# Tuning a nanobody against an HNH domain-containing protein

The target is an HNH domain-containing protein from the Chryseobacterium group, or possibly one domain of it: MNFNSTEKEIIQKYLSKEILDWSDDELKPIRDKIKHTLKVFWQEQCCYCNRGMEDEFDMIIDIEHILPKSKFRDLTFNYMNLSLSCKRCNMKIKKEKIDFIIDILTAKIDFTDKTNYKFIHPNFDVYKANMHYVNATLDDKKFIKYLPKTPKGEFTYTYFSLDRIERSTFNEIQGVNKNLEDNTDSIPLDIFESLNEILKDV

The starting binder is a nanobody of 117 residues: QVQLVESGGGLVQPGGSLRLSCAASRSGLLYGFMGWYRQAPGKERESVASHDREEGAKYADSVKGRFTISRDNAKNTVYLQMNSLKPEDTAVYYCTTVALPRPEKSWGQGTQVTVSS

Modelled complex:
């Protein structure tokens, strides 16, 4: 992500203020450039819960400061501290908390060490090495599950209350499919085999 | 793949100086994050200093005013000048960087610094 000289002047002017207002209209070209760049790269998915527009209509995904700008002013425009998050994960749960950092003094010097974070770091960790997000729909049946694989995965699951997102309506339709475990013929074989491989460790 | 080679460690008396060097195998360090960590026996690894091209140098409180981080982009090398060394500075010192465009942290093998009379 490259800023030209005009953009750098806007950033420097913003950072020189005693009180920072991310919503400042003068910052709009900067915010728009950051958001566009991140959306092209990350397919508009939340960096914490991995949900996107396919999972929920009108889901708002916006710029995420992984280390909050209120406590890490110098990282406000640092590409490695930027990602995308949904309102639920950012505004309702994480907010400006830093209790996911193991050693705050280390983070002030070098924020790039993934071992200094209790949760899955959006930019320094590999999400699928730590947790799988499963979203499967068959007609009117839904299956949404998070499968933590590591201590970071389990911390992330609890920290963002991902259990509240999980859903399974497959077991709730007994009258339509009372032998759901035995009646796999209604699910395409390749989908069934993929789901079984993913779910075999659940 | 970025490889990091530290040098300049050794045995020095209290109050002495050492200059650590960290050479990278590629020029990918020119715009990246560079840092120094240390790990003393029986202690956890701790960040000592960092340098970011846009944000400059940062230091742990225990080394401010004694240690100076610098870089030479033409040589793909970062330095840690350590002055007024104390026995508490005895540790293995590690160089680290984050390569772009996909940020991934790389570590050197470390160099021993021993401050002892």
């Amino acid at each position: 992500m490259n800023f030209n000289s005009t953009e750098k002047e806007i950033i420097q002017k913003y950072l020189s203020k005693e009180i920072l207002d991310w919503s400042d209209d003068e910052l709009k070209p900067i915010r728009d450039k950051i958001k566009h760049t991140l959306k092209v790269f990350w397919q508009e998915q939340c960096c914490y819960c991995n949900r996107g527009m396919e999972d929920e209509f009108d889901m708002i995904i916006d710029i995420e400061h992984i280390l909050p700008k209120s406590k890490f002013r110098d990282l406000t425009f640092n590409y490695m501290n930027l990602s995308l998050s949904c309102k639920r994960c950012n505004m309702k749960i994480k907010k400006e908390k830093i209790d996911f950092i193991i050693d705050i003094l280390t983070a002030k010097i070098d924020f790039t060490d993934k071992t200094n974070y209790k949760f899955i770091h959006p930019n320094f960790d590999v999400y699928k090495a730590n947790m799988h997000y499963v979203n499967a729909t068959l007609d009117d049946k839904k299956f949404i599950k998070y499968l933590p694989k590591t201590p970071k995965g389990e911390f992330t699951y609890t920290y963002f209350s991902l259990d509240r997102i999980e859903r399974s309506t497959f077991n709730e339709i007994q009258g339509v499919n009372k032998n759901l475990e035995d009646n796999t013929d209604s699910i395409p074989l390749d989908i069934f085999e993929s789901l079984n491989e993913i779910l075999k460790d659940v | 793949q970025v490889q990091l080679v530290e040098s300049g460690g050794g045995l020095v008396q209290p109050g002495g100086s050492l200059r650590l060097s960290c050479a990278a195998s590629r020029s990918g360090l020119l715009y990246g994050f560079m840092g120094w960590y240390r790990q003393a026996p029986g202690k956890e690894r701790e960040s000592v200093a960092s340098h970011d091209r846009e944000e400059g140098a940062k230091y742990a409180d225990s080394v401010k005013g004694r240690f100076t981080i610098s870089r030479d982009n033409a040589k793909n090398t970062v330095y840690l000048q350590m002055n007024s060394l104390k026995p508490e500075d005895t540790a293995v010192y590690y160089c680290t960087t984050v390569a772009l465009p996909r940020p991934e942290k790389s570590w050197g093998q470390g160099t021993q610094v021993t401050v002892s009379s």

The site combines helical target residues, including Asp74 and Ile109, with loop residues such as Asn78, Met80, Asp110, Thr112 and Phe124. The binder meets it with all three complementarity-determining regions (CDRs) and with framework residues Tyr37 and Ser47. Numbering runs sequentially along each chain, without an antibody scheme.

Every structure and binding effect described here is computed, not measured. Each variant is built on the running best, initially the starting binder, and compared with it.

## 1. p.Pro103Tyr

Binder Pro103, in CDR3, rests against target Tyr79, Met80 and Phe124. What happens when a large aromatic side chain takes its place?

Result: The replacement is predicted to be advantageous, and the variant becomes the running best. Tyr103 keeps target Met80 and Phe124 and exchanges Tyr79 for Asn123. Its longer reach probably covers this largely hydrophobic patch better.

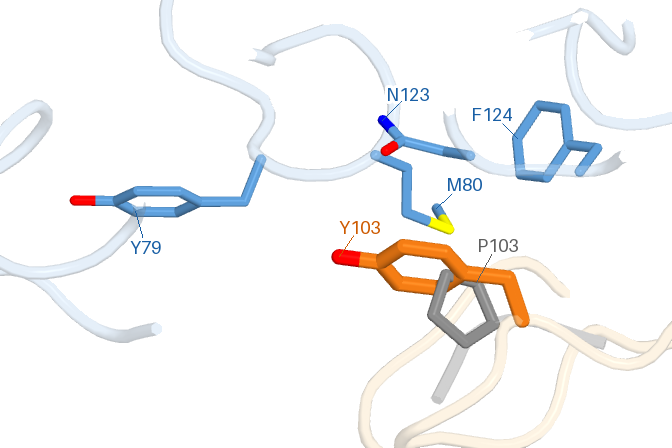
Close-up of p.Pro103Tyr, with the old side chain gray, the new one orange, and target Tyr79, Met80, Asn123 and Phe124 blue. These views use one predicted model apiece and draw its polar contacts as dashes; a bond that most other predictions lack is treated as absent in the text.

## 2. p.Phe33Gln and p.Asp52Gln

In CDR1, Phe33 lies against target Asp110 and Thr112, while Asp52 in CDR2 hydrogen-bonds to target Asn78. How does the binder fare with glutamine at both positions?

Result: The calculation disfavors the pair. Gln33 hydrogen-bonds to target Asp110 and still touches Thr112, and Gln52 keeps the bond to Asn78, but binder Ser50 loses its packing against target Ile109. The new bond may not repay the loss of the ring, though either replacement could be responsible.

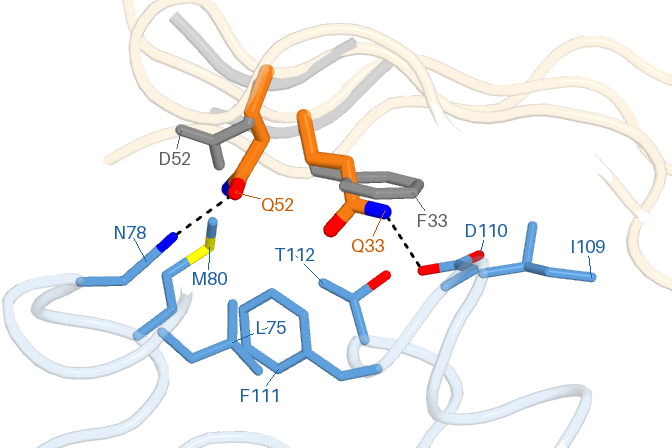
Close-up of p.Phe33Gln and p.Asp52Gln with target Asn78, Ile109, Asp110 and Thr112.

## 3. p.Glu54Gln

Glu54, in CDR2, only grazes target Lys8. Does it matter if its acid becomes a neutral amide?

Result: The replacement is predicted to be tolerated, with no clear gain, so the running best stays. Gln54 settles against target Asn78, a contact that apparently adds little by itself.

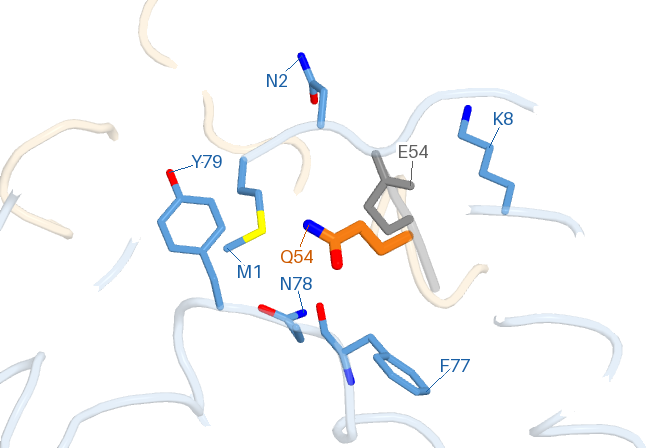
Close-up of p.Glu54Gln with target Lys8, Phe77, Asn78 and Tyr79.

## 4. p.Lys58Tyr

Lys58, in CDR2, forms a salt bridge with target Asp74 and leans on Ile109. Can tyrosine do that job?

Result: By the model, this variant is far less likely to bind. It cannot be placed reliably on the target, so its contacts are unknown. Lysine offers both a positive tip for the acid and a flexible hydrocarbon stem for the isoleucine, a combination that tyrosine presumably cannot match.

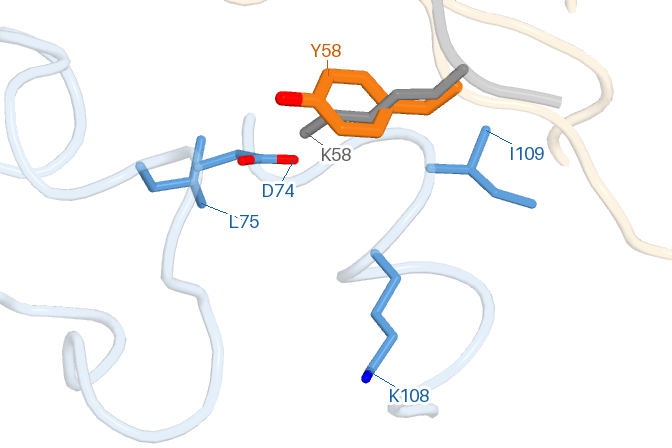
Close-up of p.Lys58Tyr with target Asp74, Leu75, Lys108 and Ile109.

## 5. p.Gly32Ser and p.Ser50Lys

Gly32, in CDR1, has no consistent target contact. Ser50, in CDR2, sits against target Ile109 and hydrogen-bonds to its backbone. What follows when both side chains grow?

Result: The pair is predicted to be severely damaging, and no trustworthy arrangement of the complex emerges. A long, charged lysine may not fit where serine approaches the target backbone so closely, but its effect cannot be separated from that of Ser32.

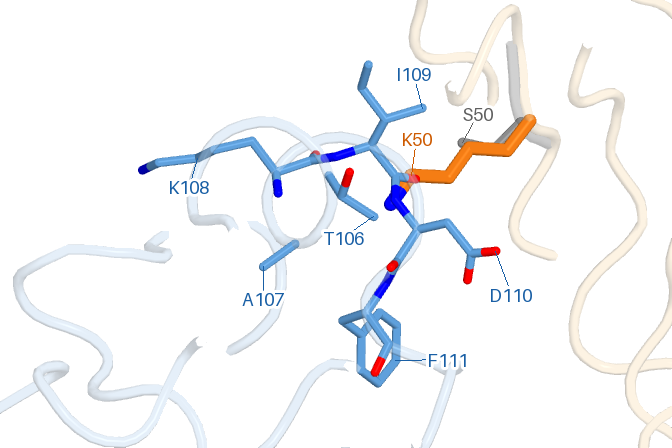
Close-up of p.Ser50Lys, with the variant laid onto the earlier design's pose, showing target Lys108, Ile109, Asp110 and Phe111.

## 6. p.Val98Ser

Val98, in CDR3, touches target Met80 and Thr112. Is a small hydroxyl side chain a good exchange for its branched hydrocarbon?

Result: The calculation disfavors this replacement. Ser98 hydrogen-bonds to target Thr112 but leaves Met80, and binder Tyr103 loses target Asn123. Binder Arg102 gains contacts with target Phe124 and the Asp125 backbone, and binder Glu104 forms a salt bridge with target Lys114. The lost nonpolar packing seems to outweigh all these additions.

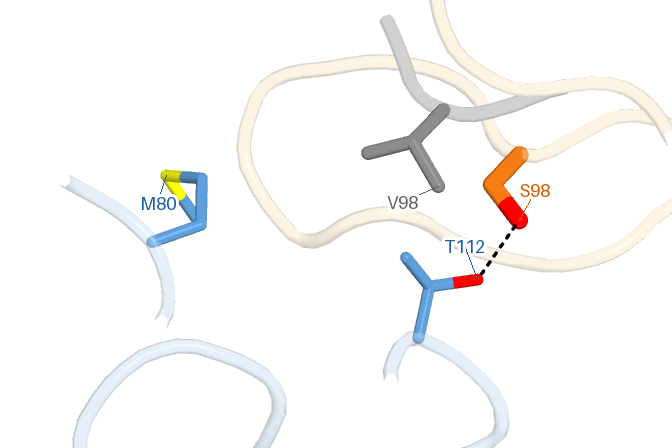
Close-up of p.Val98Ser with target Met80 and Thr112.

## 7. p.Glu55Asn

Glu55, in CDR2, hydrogen-bonds to target Asn78 in the starting complex, but in the running best it lies against target Asp74. What does a shorter, uncharged side chain do here?

Result: The model rates this variant more likely to bind, and it becomes the running best. Asn55 hydrogen-bonds to both the backbone of target Asp74 and to Asn78. The amide probably helps by linking these residues while removing a negative charge from beside an acid.

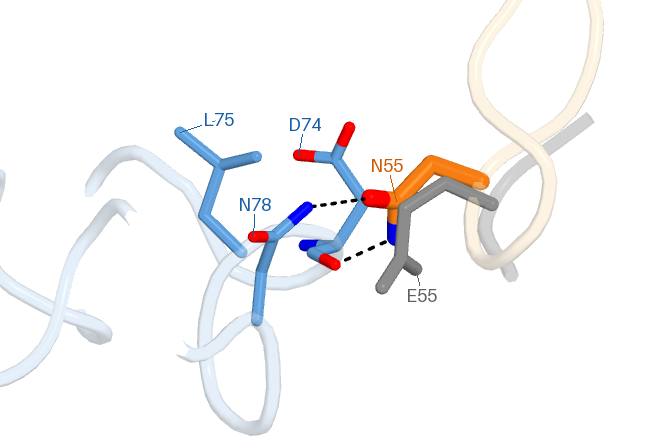
Close-up of p.Glu55Asn with target Asp74, Leu75 and Asn78.

## 8. p.Asn55Val

Binder Asn55 now bonds to target Asn78 and the Asp74 backbone. Would valine, similarly compact and uncharged, serve as well?

Result: Valine is predicted to be damaging. It touches target Asp74 but makes neither hydrogen bond, although binder Lys58 gains one to the backbone of target Lys108. This suggests that position 55 needs suitable polar groups as well as neutrality.

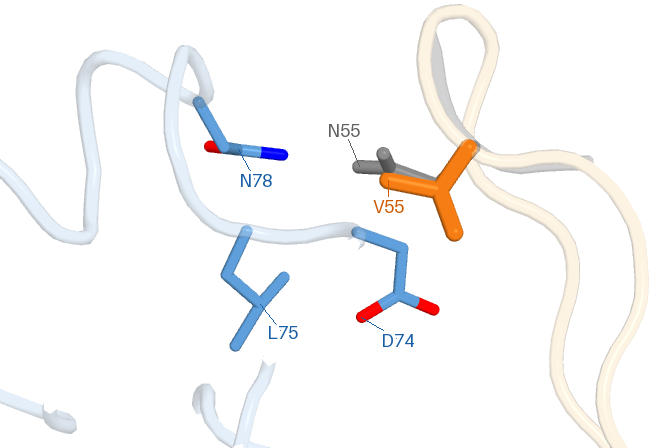
Close-up of p.Asn55Val with target Asp74, Leu75 and Asn78.

## 9. p.Phe33Tyr

Binder Phe33 still lies against target Asp110 and Thr112. What is the effect of keeping its ring and adding a hydroxyl?

Result: The calculation strongly disfavors the variant. Tyr33 retains both contacts and hydrogen-bonds to target Asp110. Binder Arg45 gains a salt bridge with target Asp113, while binder Asp52 loses its bond to target Asn78. These contacts do not explain so large a drop. One possibility, consistent with the Gln33 variant, is that a polar group here disturbs the surrounding fit.

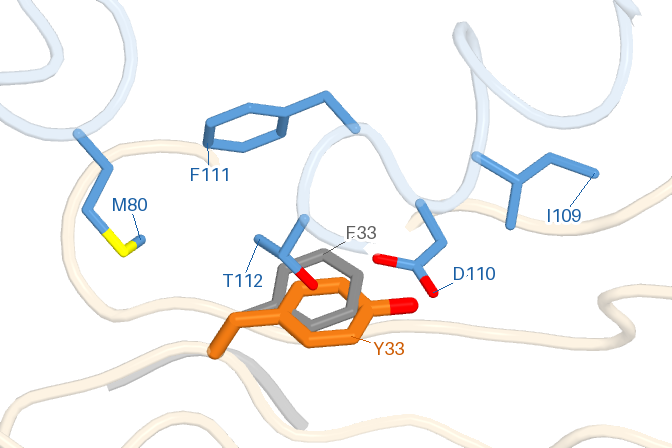
Close-up of p.Phe33Tyr with target Met80, Ile109, Asp110 and Thr112.

## 10. p.Gly32Ala and p.Glu54Gln

Binder Gly32 makes no steady contact, and Glu54 now just brushes target Met1, Phe77, Asn78 and Tyr79. How do an added methyl group and an amide perform together?

Result: The pair is predicted to be advantageous and is carried forward in the running best. Ala32 reaches target Met80, while Gln54 rests against target Asn78 and hydrogen-bonds to the backbones of Phe77 and Tyr79. Gln54 alone makes little difference in variant 3, but that design lacks Asn55, so the gain could come from either replacement or both.

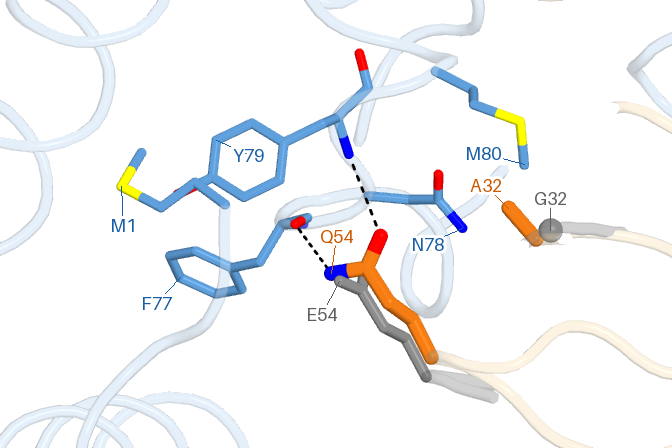
Close-up of p.Glu54Gln and p.Gly32Ala with target Phe77, Asn78, Tyr79 and Met80.

## 11. p.Asn55His

Binder Asn55 retains its bonds to target Asn78 and the Asp74 backbone. Can histidine, which also donates and accepts hydrogen bonds, stand in?

Result: This variant is less likely to bind, by the model. His55 touches target Asn78 without making either bond, and neighboring binder Gln54 loses its contacts with target Phe77, Asn78 and Tyr79. The bulkier ring probably unsettles this stretch of CDR2.

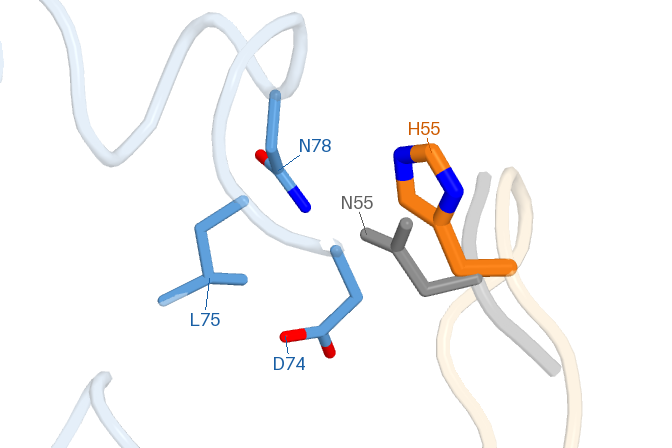
Close-up of p.Asn55His with target Asp74, Leu75 and Asn78.

## 12. p.Gln54Arg

Binder Gln54 lies against target Asn78 and bonds to the backbone on either side of it. How does a longer, positively charged side chain compare?

Result: Arginine is disfavored by the calculation. It touches target Phe3 and Asn78 but gives up both backbone bonds. Glutamine's length and its paired donor and acceptor likely suit this loop better.

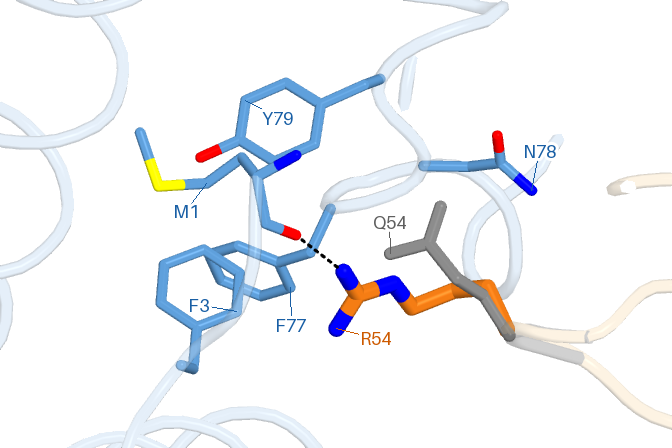
Close-up of p.Gln54Arg with target Phe3, Phe77, Asn78 and Tyr79.

## 13. p.Tyr103Leu

Binder Tyr103 covers target Met80, Asn123 and Phe124. What happens when aliphatic leucine replaces the aromatic side chain?

Result: Leucine is predicted to be tolerated, performing about equally, and the running best keeps tyrosine. Leu103 touches the same target residues, which suggests that hydrophobic bulk matters here more than aromaticity or the hydroxyl.

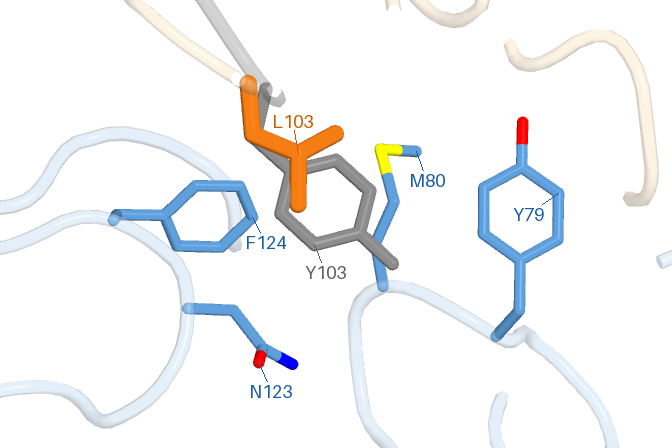
Close-up of p.Tyr103Leu with target Tyr79, Met80, Asn123 and Phe124.

## 14. p.Ala32Gly and p.Tyr103His

Binder Ala32 and Tyr103 both touch target Met80, and Tyr103 also meets Asn123 and Phe124. What comes of removing the methyl group and using a smaller, more polar ring?

Result: The model makes this variant less likely to bind. Gly32 has no lasting contact, and His103 only skims target Asn123 and Phe124. Both positions let go of Met80, a plausible cause, though the share of each is unknown.

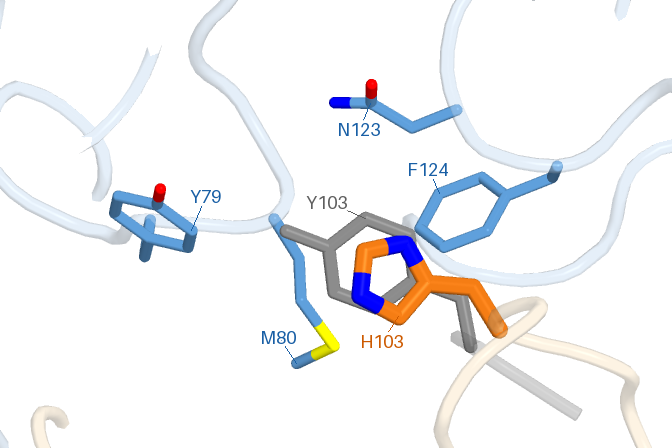
Close-up of p.Tyr103His with target Tyr79, Met80, Asn123 and Phe124.

## 15. p.Tyr59Leu

Tyr59, in CDR2, makes only glancing contact with target Ile109. Does leucine change the picture?

Result: The calculation is essentially indifferent, and the running best stands. Leu59 is just as marginal a neighbor of target Ile109, so this position probably contributes little to the interface.

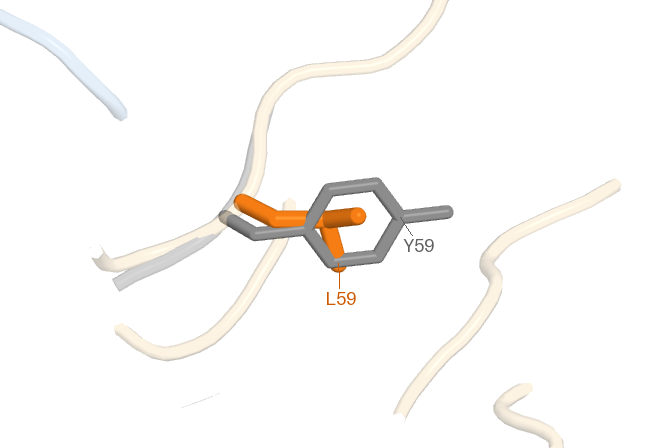
Close-up of p.Tyr59Leu, with no target residue near enough to be drawn.

## 16. p.Ala32Val and p.Tyr103Leu

Binder Ala32 touches target Met80, and Tyr103 spans Met80, Asn123 and Phe124. How do branched hydrocarbons fare at both positions?

Result: The pair is predicted to be tolerated but brings no clear benefit and is not kept. Val32 stays against target Met80, while Leu103 holds Met80 and Phe124 but not Asn123. Since Leu103 alone is also neutral, extra bulk at position 32 appears to add little.

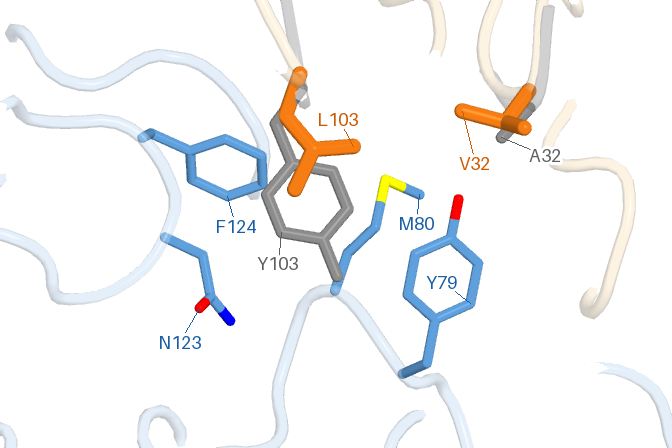
Close-up of p.Tyr103Leu and p.Ala32Val with target Tyr79, Met80, Asn123 and Phe124.

## The best design and what the target wants

The overall best is variant 10, carrying p.Gly32Ala, p.Glu54Gln, p.Glu55Asn and p.Pro103Tyr. The model places it confidently on the target and rates it far more likely to bind than the start.

Its sequence is: QVQLVESGGGLVQPGGSLRLSCAASRSGLLYAFMGWYRQAPGKERESVASHDRQNGAKYADSVKGRFTISRDNAKNTVYLQMNSLKPEDTAVYYCTTVALPRYEKSWGQGTQVTVSS

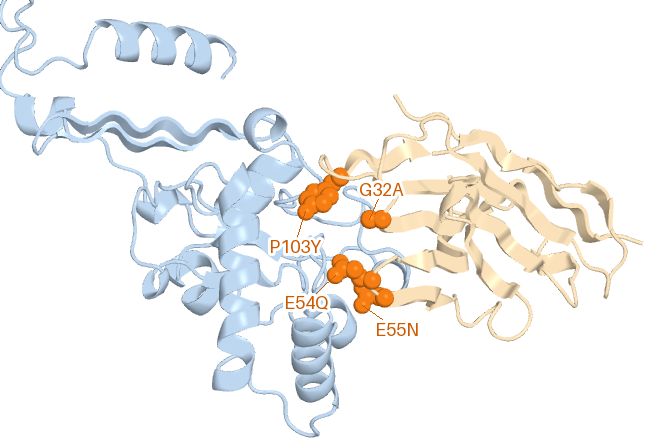
The whole final complex, with the target pale blue, the binder pale orange, and side chains that differ from the start as orange spheres.

Around target Met80 and Phe124, the predictions favor hydrophobic cover: valine at binder position 98, tyrosine or leucine at 103, and alanine or valine at 32. Along target Asp74 and Phe77 to Tyr79, they favor neutral amides of the appropriate length, Gln54 and Asn55, with binder Asp52 also bonding to Asn78.

Near target Ile109, Asp110 and Thr112, they favor keeping binder Phe33, the small Ser50, and Lys58 with its salt bridge to Asp74. Binder Tyr37 and Lys105 engage Asp110 and Ser47 touches Ile109, but these positions go untested.

The predictions argue against tyrosine at binder positions 33 or 58, serine at 98, arginine at 54, and valine or histidine at 55. Lysine at 50, glutamine at 33 or 52, serine at 32 and histidine at 103 are suspect only from paired replacements. Overall, the model favors hydrogen bonds added along the target's Asn78 loop, and disfavors those gained by making the binder's nonpolar contact residues polar.